# Mutating a nanobody against a SiaC family protein

The target was a SiaC family regulatory phosphoprotein domain-containing protein from Cytophagales.

Target sequence: MISAINYSINPAIVSLLADQFIEPTLNTPYVKYEKRSNYLVIKGTSTRDNMDHFYDRVMGEFKRNIKSKNTGVLHLNFKTFNTSTAKVLFDLFRYLRDAQYAGQRVAIQWDVYDSEPEMVDTARDFAELFDLKIKIK

Starting nanobody, numbered sequentially rather than by an antibody scheme: QVQLQESGGGLVQAGGSLRLSCAASGSDFIVLGMGWYRQAPGKLRELVAAITVLGGTNYADSVKGRFTISRDNAKNTVYLQMNSLKAEDTAVYYCNAKVLINPRTLNYWGQGTQVTVSS

Modelled complex:
Amino acid sequence: MISAINYSINPAIVSLLADQFIEPTLNTPYVKYEKRSNYLVIKGTSTRDNMDHFYDRVMGEFKRNIKSKNTGVLHLNFKTFNTSTAKVLFDLFRYLRDAQYAGQRVAIQWDVYDSEPEMVDTARDFAELFDLKIKIK
Amino acid sequence: QVQLQESGGGLVQAGGSLRLSCAASGSDFIVLGMGWYRQAPGKLRELVAAITVLGGTNYADSVKGRFTISRDNAKNTVYLQMNSLKAEDTAVYYCNAKVLINPRTLNYWGQGTQVTVSS
């Protein structure tokens, strides 16, 4: 019976133990999180209201595992994103900057869609703002 | 659209002080950074001071110790306190804002305000 198991399982504990794989929708991106390698991929359109809620679990795990594993790999491929996603990225990149200052290994790649070439400037400006090395393709 | 509103320029004696301000207004944007550039007649425009949304500052060597940049995040406003002014500080001062208008970053410039330092 699923209900009894669900009551005994702490959602935060399940989040720490599981890889995450989220299929894209019209306004939410594809997300792949490989916990063993601490590798996070975000691809597509990130424009739903309250994207902070959408990202909360996977971002929390990614950050915590940077601390525990001394490494994190982030692969971004946004077609577009909204203000709530931008705020999530600000928090994430501030965390990655602090991790890098603490000597942890952080690798960031930001792929740019041909249809959104001005995203190159956005990625460069985030890199400069947060003092992060971002591979932009 | 983002609009920049500058104030605080004028004429001041050497050794005096001025305070410049610049407010960014508009809808649905995030300020990434703001600052001032200046241009004297016959010279290239140069950075004076900049501050990021995270509070990081950058100053031209010629103004370090004399000028202080600060910000009010709630008002998207940046201030330049200019102390111990010298004749060589005479220039038009331009506010600059780098903003995110999702997903693009854009630079906006003010119209400029004259600062004149007399001896």
């Amino acid at each position: 019976m699923i209900s009894a198991i669900n009551y005994s399982i702490n959602p935060a504990i399940v989040s720490l133990l599981a890889d995450q794989f989220i299929e894209p929708t019209l306004n939410t991106p594809y997300v792949k999180y490989e916990k063993r390698s601490n590798y996070l991929v975000i691809k597509g359109t990130s424009t739903r209201d309250n994207m902070d809620h959408f990202y909360d679990r996977v971002m929390g795990e990614f950050k915590r595992n940077i601390k525990s594993k001394n490494t994190g790999v982030l692969h971004l491929n946004f077609k577009t994103f909204n203000t709530s996603t931008a705020k999530v990225l600000f928090d994430l990149f501030r965390y990655l900057r602090d991790a890098q200052y603490a000597g942890q290994r952080v690798a960031i790649q930001w792929d740019v869609y041909d249809s959104e070439p001005e995203m190159v400037d956005t990625a460069r400006d985030f890199a400069e703002l947060f003092d992060l090395k971002i591979k932009i393709k | 659209q983002v609009q920049l509103q500058e104030s605080g320029g004028g004429l001041v004696q050497a050794g005096g002080s001025l305070r410049l301000s610049c407010a960014a207004s508009g809808s649905d944007f995030i300020v990434l950074g703001m600052g001032w550039y200046r241009q004297a007649p016959g010279k290239l425009r140069e950075l004076v001071a900049a501050i990021t949304v995270l509070g990081g500052t950058n100053y031209a060597d010629s103004v370090k110790g004399r000028f202080t940049i600060s910000r009010d995040n709630a008002k998207n406003t940046v201030y330049l306190q200019m102390n111990s002014l010298k004749a060589e500080d005479t220039a038009v001062y331009y506010c600059n804002a780098k903003v995110l208008i999702n997903p693009r970053t854009l630079n906006y410039w003010g119209q400029g305000t004259q600062v004149t330092v007399s001896s």

All structures and outcomes were computed rather than measured, with each effect judged by comparing predicted interfaces.

## V53T and T105S

In the starting binder, V53 in the CDR2 loop touched target L129, while T105 in CDR3 hydrogen-bonded to target T122 and D125. The calculation favored the pair, making this the best design so far. T53 still touched L129, and S105 kept the hydrogen bonds with less packing against T122. These small changes did not explain the gain.

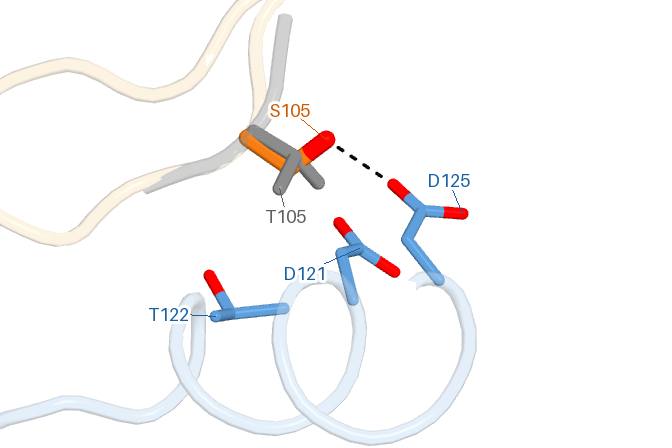
T105S beside target D121, T122 and D125, with the old side chain gray, the new one orange and target residues blue. In every panel, a dashed line is a polar contact in that particular model; the description keeps to bonds found in a majority of the models.

## T52M and T53Y

Both CDR2 threonines rested against target L129. Replacing them was disfavored. M52 and Y53 still met L129, and Y53 reached target F90, but binder L54 lost its contact with L129. The larger side chains may have crowded their neighbor aside.

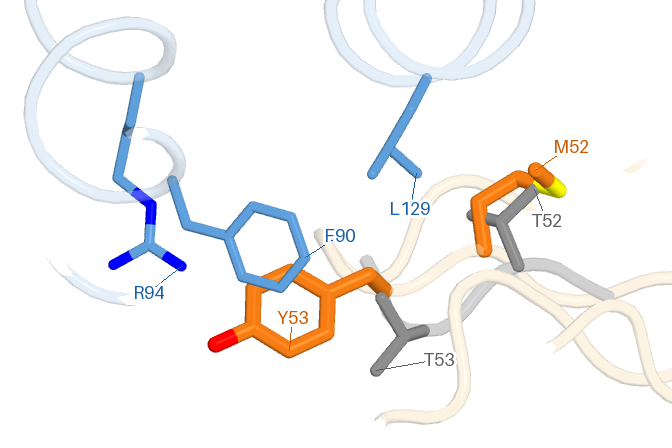
T52M and T53Y with target F90, R94 and L129.

## L100R

Binder L100, in CDR3, lay against target F126. Arginine here was strongly disfavored. The binder could no longer be placed reliably, so there were no new contacts to interpret. A long, charged side chain probably suited this aromatic surface poorly.

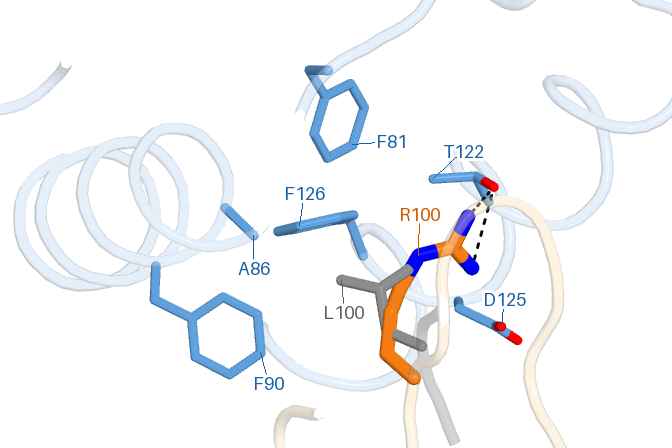
L100R with target F81, A86, F90, T122, D125 and F126.

## P103S

P103 in CDR3 touched target T80, F81 and M119, and its backbone hydrogen-bonded to target T122. Serine was favored and carried forward. It kept those contacts and added a hydrogen bond to T80 and a backbone-to-backbone bond with F81. Nearby, binder N102 bonded to the backbone of target T83, although S105 packed less against target D125. Proline lacks a backbone NH, so replacing it plausibly let the loop pair with F81.

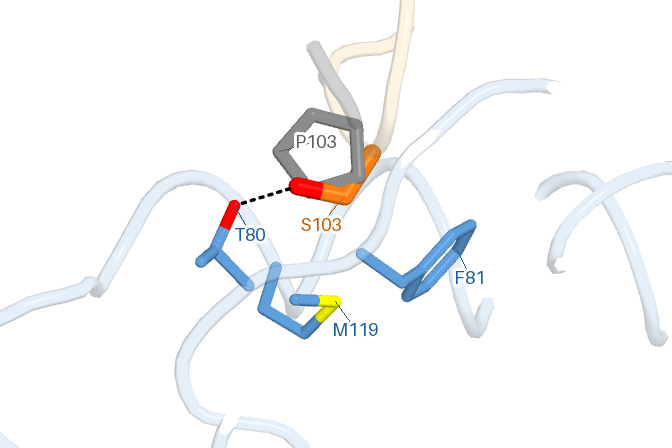
P103S near target T80, F81 and M119.

## S105Y

Binder S105 hydrogen-bonded to target D125 and, through its backbone, to T122. The calculation came out heavily against tyrosine. The ring lay against target T122, D125 and F126, but both hydrogen bonds disappeared. Added packing apparently could not make up for disturbing a close polar fit.

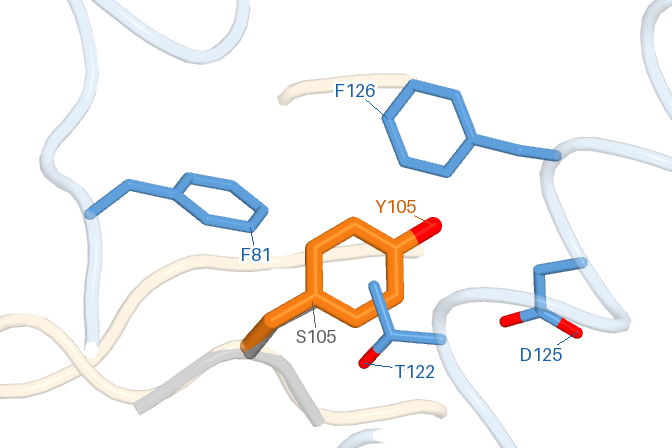
S105Y with target F81, T122, D125 and F126, the old binder laid onto the new pose.

## S103M and S105H

Binder S103 hydrogen-bonded to target T80, F81 and T122, and S105 to T122 and D125. This variant was disfavored. M103 reached target E116 but gave up the T80 bond, while H105 bonded to D125 but no longer to T122. Binder K98 also stopped packing against D125. The lost contacts probably mattered, though either mutation could have been responsible.

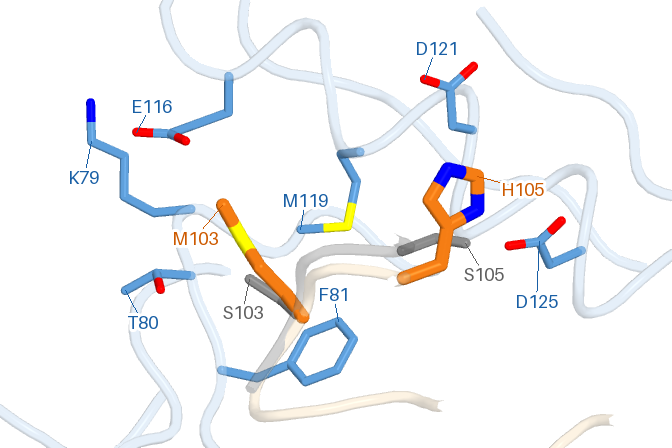
S103M and S105H among target residues including T80, F81, E116 and D125.

## I30T and R104N

I30 in CDR1 touched target T83, A86 and F90, and R104 in CDR3 formed a salt bridge with target E118. The result was about even, and neither mutation was kept. T30 retained only F90, and N104 merely grazed target E118 and T122. Binder S103 gained a bond to the target F81 backbone as N102 lost its bond to the T83 backbone. The salt bridge seemed dispensable here.

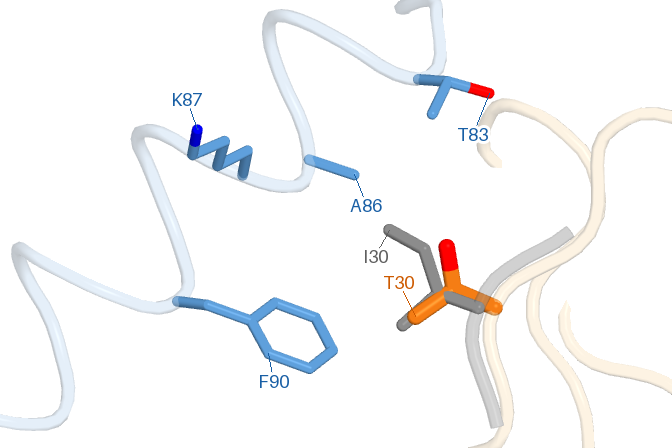
I30T beside target T83, A86, K87 and F90.

## S105T

This mutation restored the original threonine where binder S105 bonded to target T122 and D125. The calculation had no clear preference, so serine stayed. T105 touched both residues and kept the D125 bond, but lost the backbone bond to T122. The tie hinted that V53T contributed to the first variant's gain, although the loop had since changed.

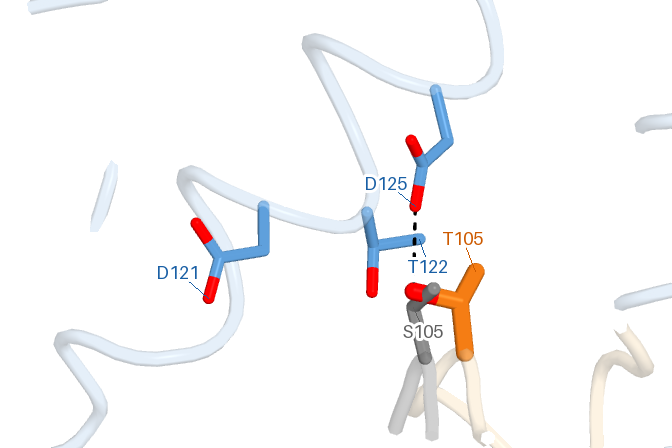
S105T near target D121, T122 and D125.

## L32V and R104A

L32 in CDR1 leaned on target F90, while binder R104 paired with target E118. Shortening both was neither favored nor disfavored, leaving the best design so far unchanged. V32 only brushed target F90 and L129, and A104 scarcely reached T122. Binder L100 gained contact with F90, perhaps compensating for the smaller valine. Again, the salt bridge vanished without an evident net cost.

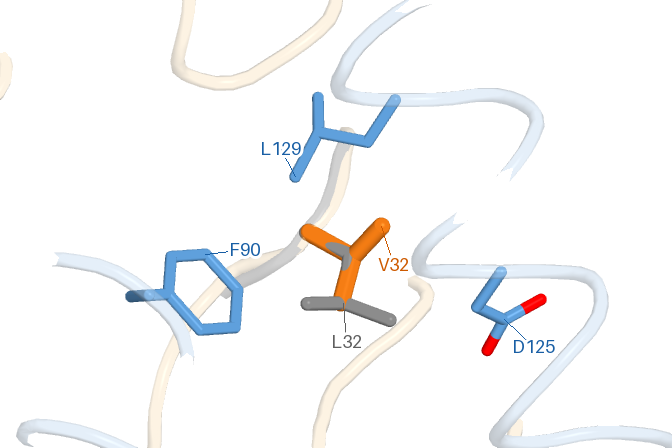
L32V with target F90, D125 and L129.

## S105K

Lysine replaced the binder serine that hydrogen-bonded to target T122 and D125. The calculation disfavored it. K105 formed a salt bridge with D125, but the backbone bond to T122 was lost, as was binder K98's packing against D125. Since K98 had paired with that aspartate from the start, a second lysine may have competed for it.

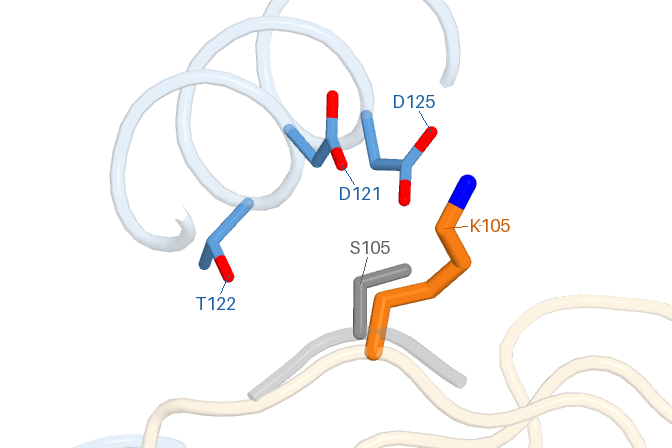
S105K beside target D121, T122 and D125.

## L32Y and N102K

Binder L32 touched target F90, while N102 in CDR3 touched target N82 and bonded to the T83 backbone. Together the mutations were disfavored by a wide margin. No dependable binding arrangement emerged, so contacts could not explain the result. Extra bulk at either position, or the new charge, might have disrupted the fit.

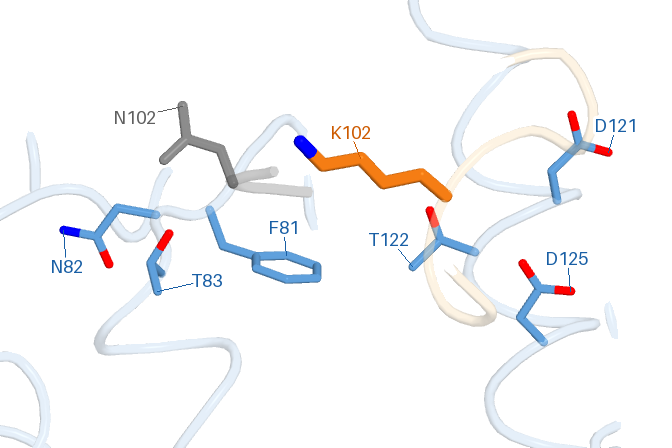
N102K near target residues including F81, N82 and T83, the variant laid onto the earlier design's pose.

## L100I and S103P

Binder L100 met target F126, and S103 hydrogen-bonded to target T80, F81 and T122. The calculation went against this pair. I100 still touched F126, and binder S105 regained packing against target D125, but P103 lost the T80 and F81 bonds. That fitted the earlier benefit of removing proline, though isoleucine may also have contributed.

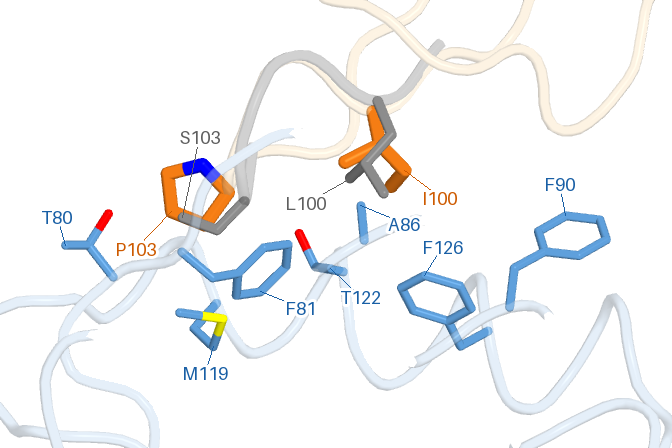
L100I and S103P among target residues including T80, F81, M119 and F126.

## S103W

Besides making its hydrogen bonds, binder S103 nestled against target T80, F81 and M119. Tryptophan came out roughly level and was not adopted. It preserved the bonds to target T80, F81 and T122 while extending to E116 and E118. The position apparently had room for bulk, but the extra contact brought no clear reward.

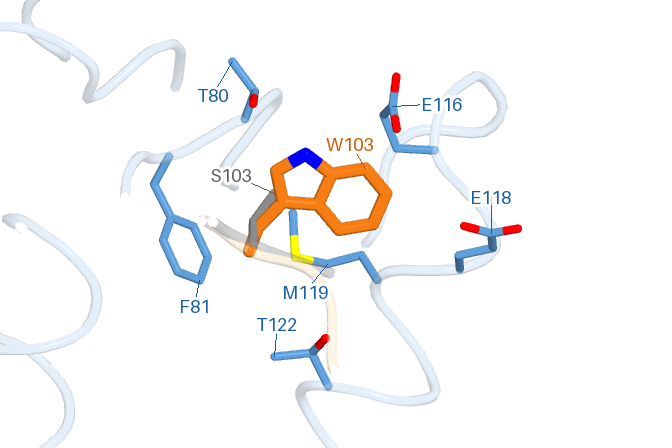
S103W with target T80, F81, E116, E118, M119 and T122.

## L32G

This mutation removed the side chain with which binder L32 touched target F90. It was sharply disfavored. G32 only skimmed target L129, and binder T52, T53 and L54 all lost contact with that residue. Instead, L54 met target R94 and L100 met F90. The side chain at position 32 probably helped to seat CDR2 on this hydrophobic patch.

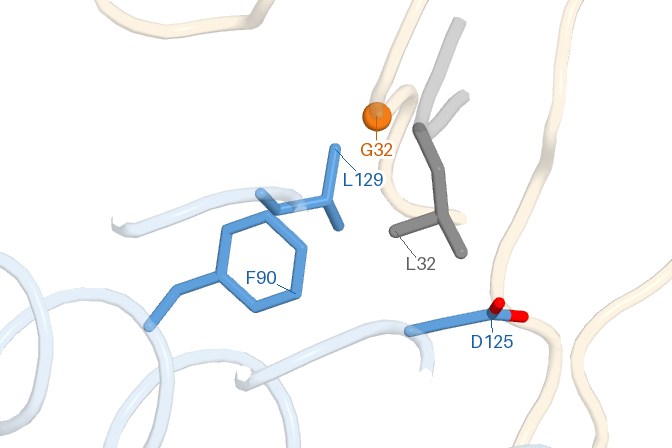
L32G near target F90, D125 and L129.

## L100V and N102G

Binder L100 contacted target F126, and N102 contacted target N82 and the T83 backbone. With the calculation in its favor, this variant became the best design so far. V100 lightly touched target A86, T122 and F126, while G102 bonded to T83 through its own backbone. Binder D28 gained a salt bridge with target K87 and L32 reached L129, although S103 lost its T80 bond and M119 contact. A trimmer CDR3 may have let CDR1 settle closer, but neither mutation was tested alone.

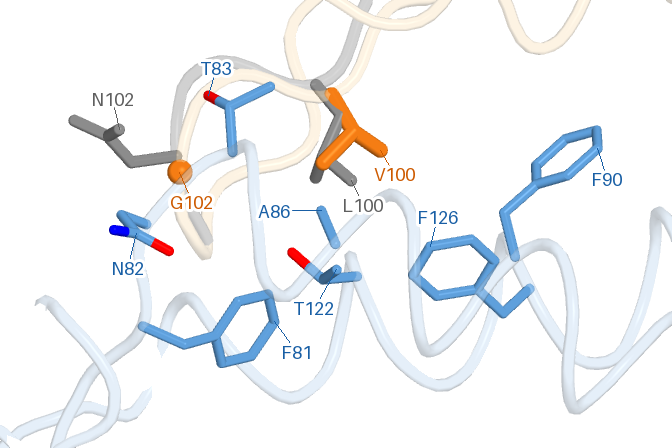
L100V and N102G among target residues including N82, T83, A86 and F126.

## L54W and S103L

L54 in CDR2 touched target L129 and F130, while binder S103 made backbone bonds to target F81 and T122. The calculation strongly disfavored the combination. W54 added contacts with target F90 and R94. L103 kept the backbone bonds and traded packing against F81 for T80 and M119. These contacts did not account for so large a setback.

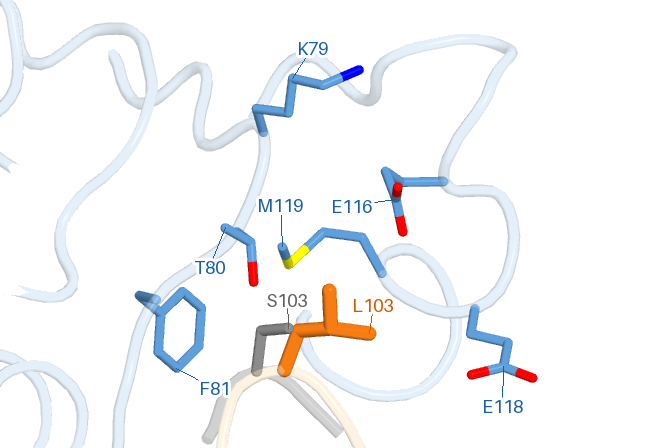
S103L beside target K79, T80, F81, E116, E118 and M119.

## The final design

The best design overall carried V53T, L100V, N102G, P103S and T105S. It was strongly favored over the start, and its interface was predicted with confidence.

Final sequence: QVQLQESGGGLVQAGGSLRLSCAASGSDFIVLGMGWYRQAPGKLRELVAAITTLGGTNYADSVKGRFTISRDNAKNTVYLQMNSLKAEDTAVYYCNAKVVIGSRSLNYWGQGTQVTVSS

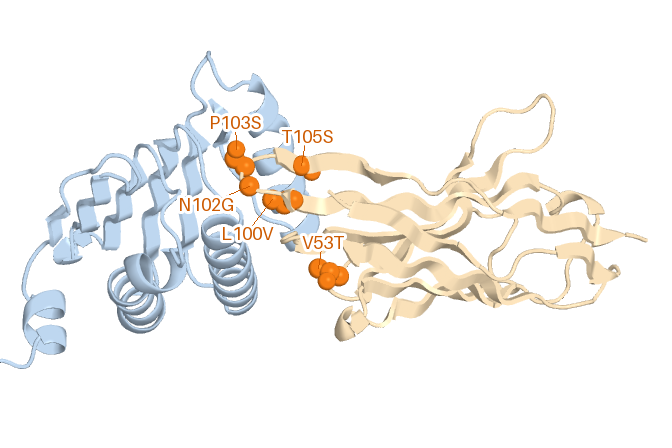
The final complex, with the target pale blue, the binder pale orange and side chains that differ from the start as orange spheres.

## What the predictions favor against this target

The predictions favored covering the target's hydrophobic F90, L129 and F130 patch with modestly sized side chains: binder I30, L32, T52, T53 and L54. Position 32 appeared to need an aliphatic side chain, and glycine there was costly. Every paired mutation that introduced an aromatic ring at 32, 53 or 54 was disfavored.

In CDR3, they favored compact residues and backbone hydrogen bonds to target F81, T83 and T122. That meant valine at 100 together with glycine at 102, serine rather than proline at 103, and serine or threonine at 105 to bond with target D125. Binder D28 and K98 supplied modelled salt bridges to target K87 and D125, while the one from R104 to target E118 seemed optional.

The predictions argued against arginine at 100 and large residues at 105. Extra contact or a new salt bridge was no guarantee of better predicted binding, especially when existing hydrogen bonds were lost.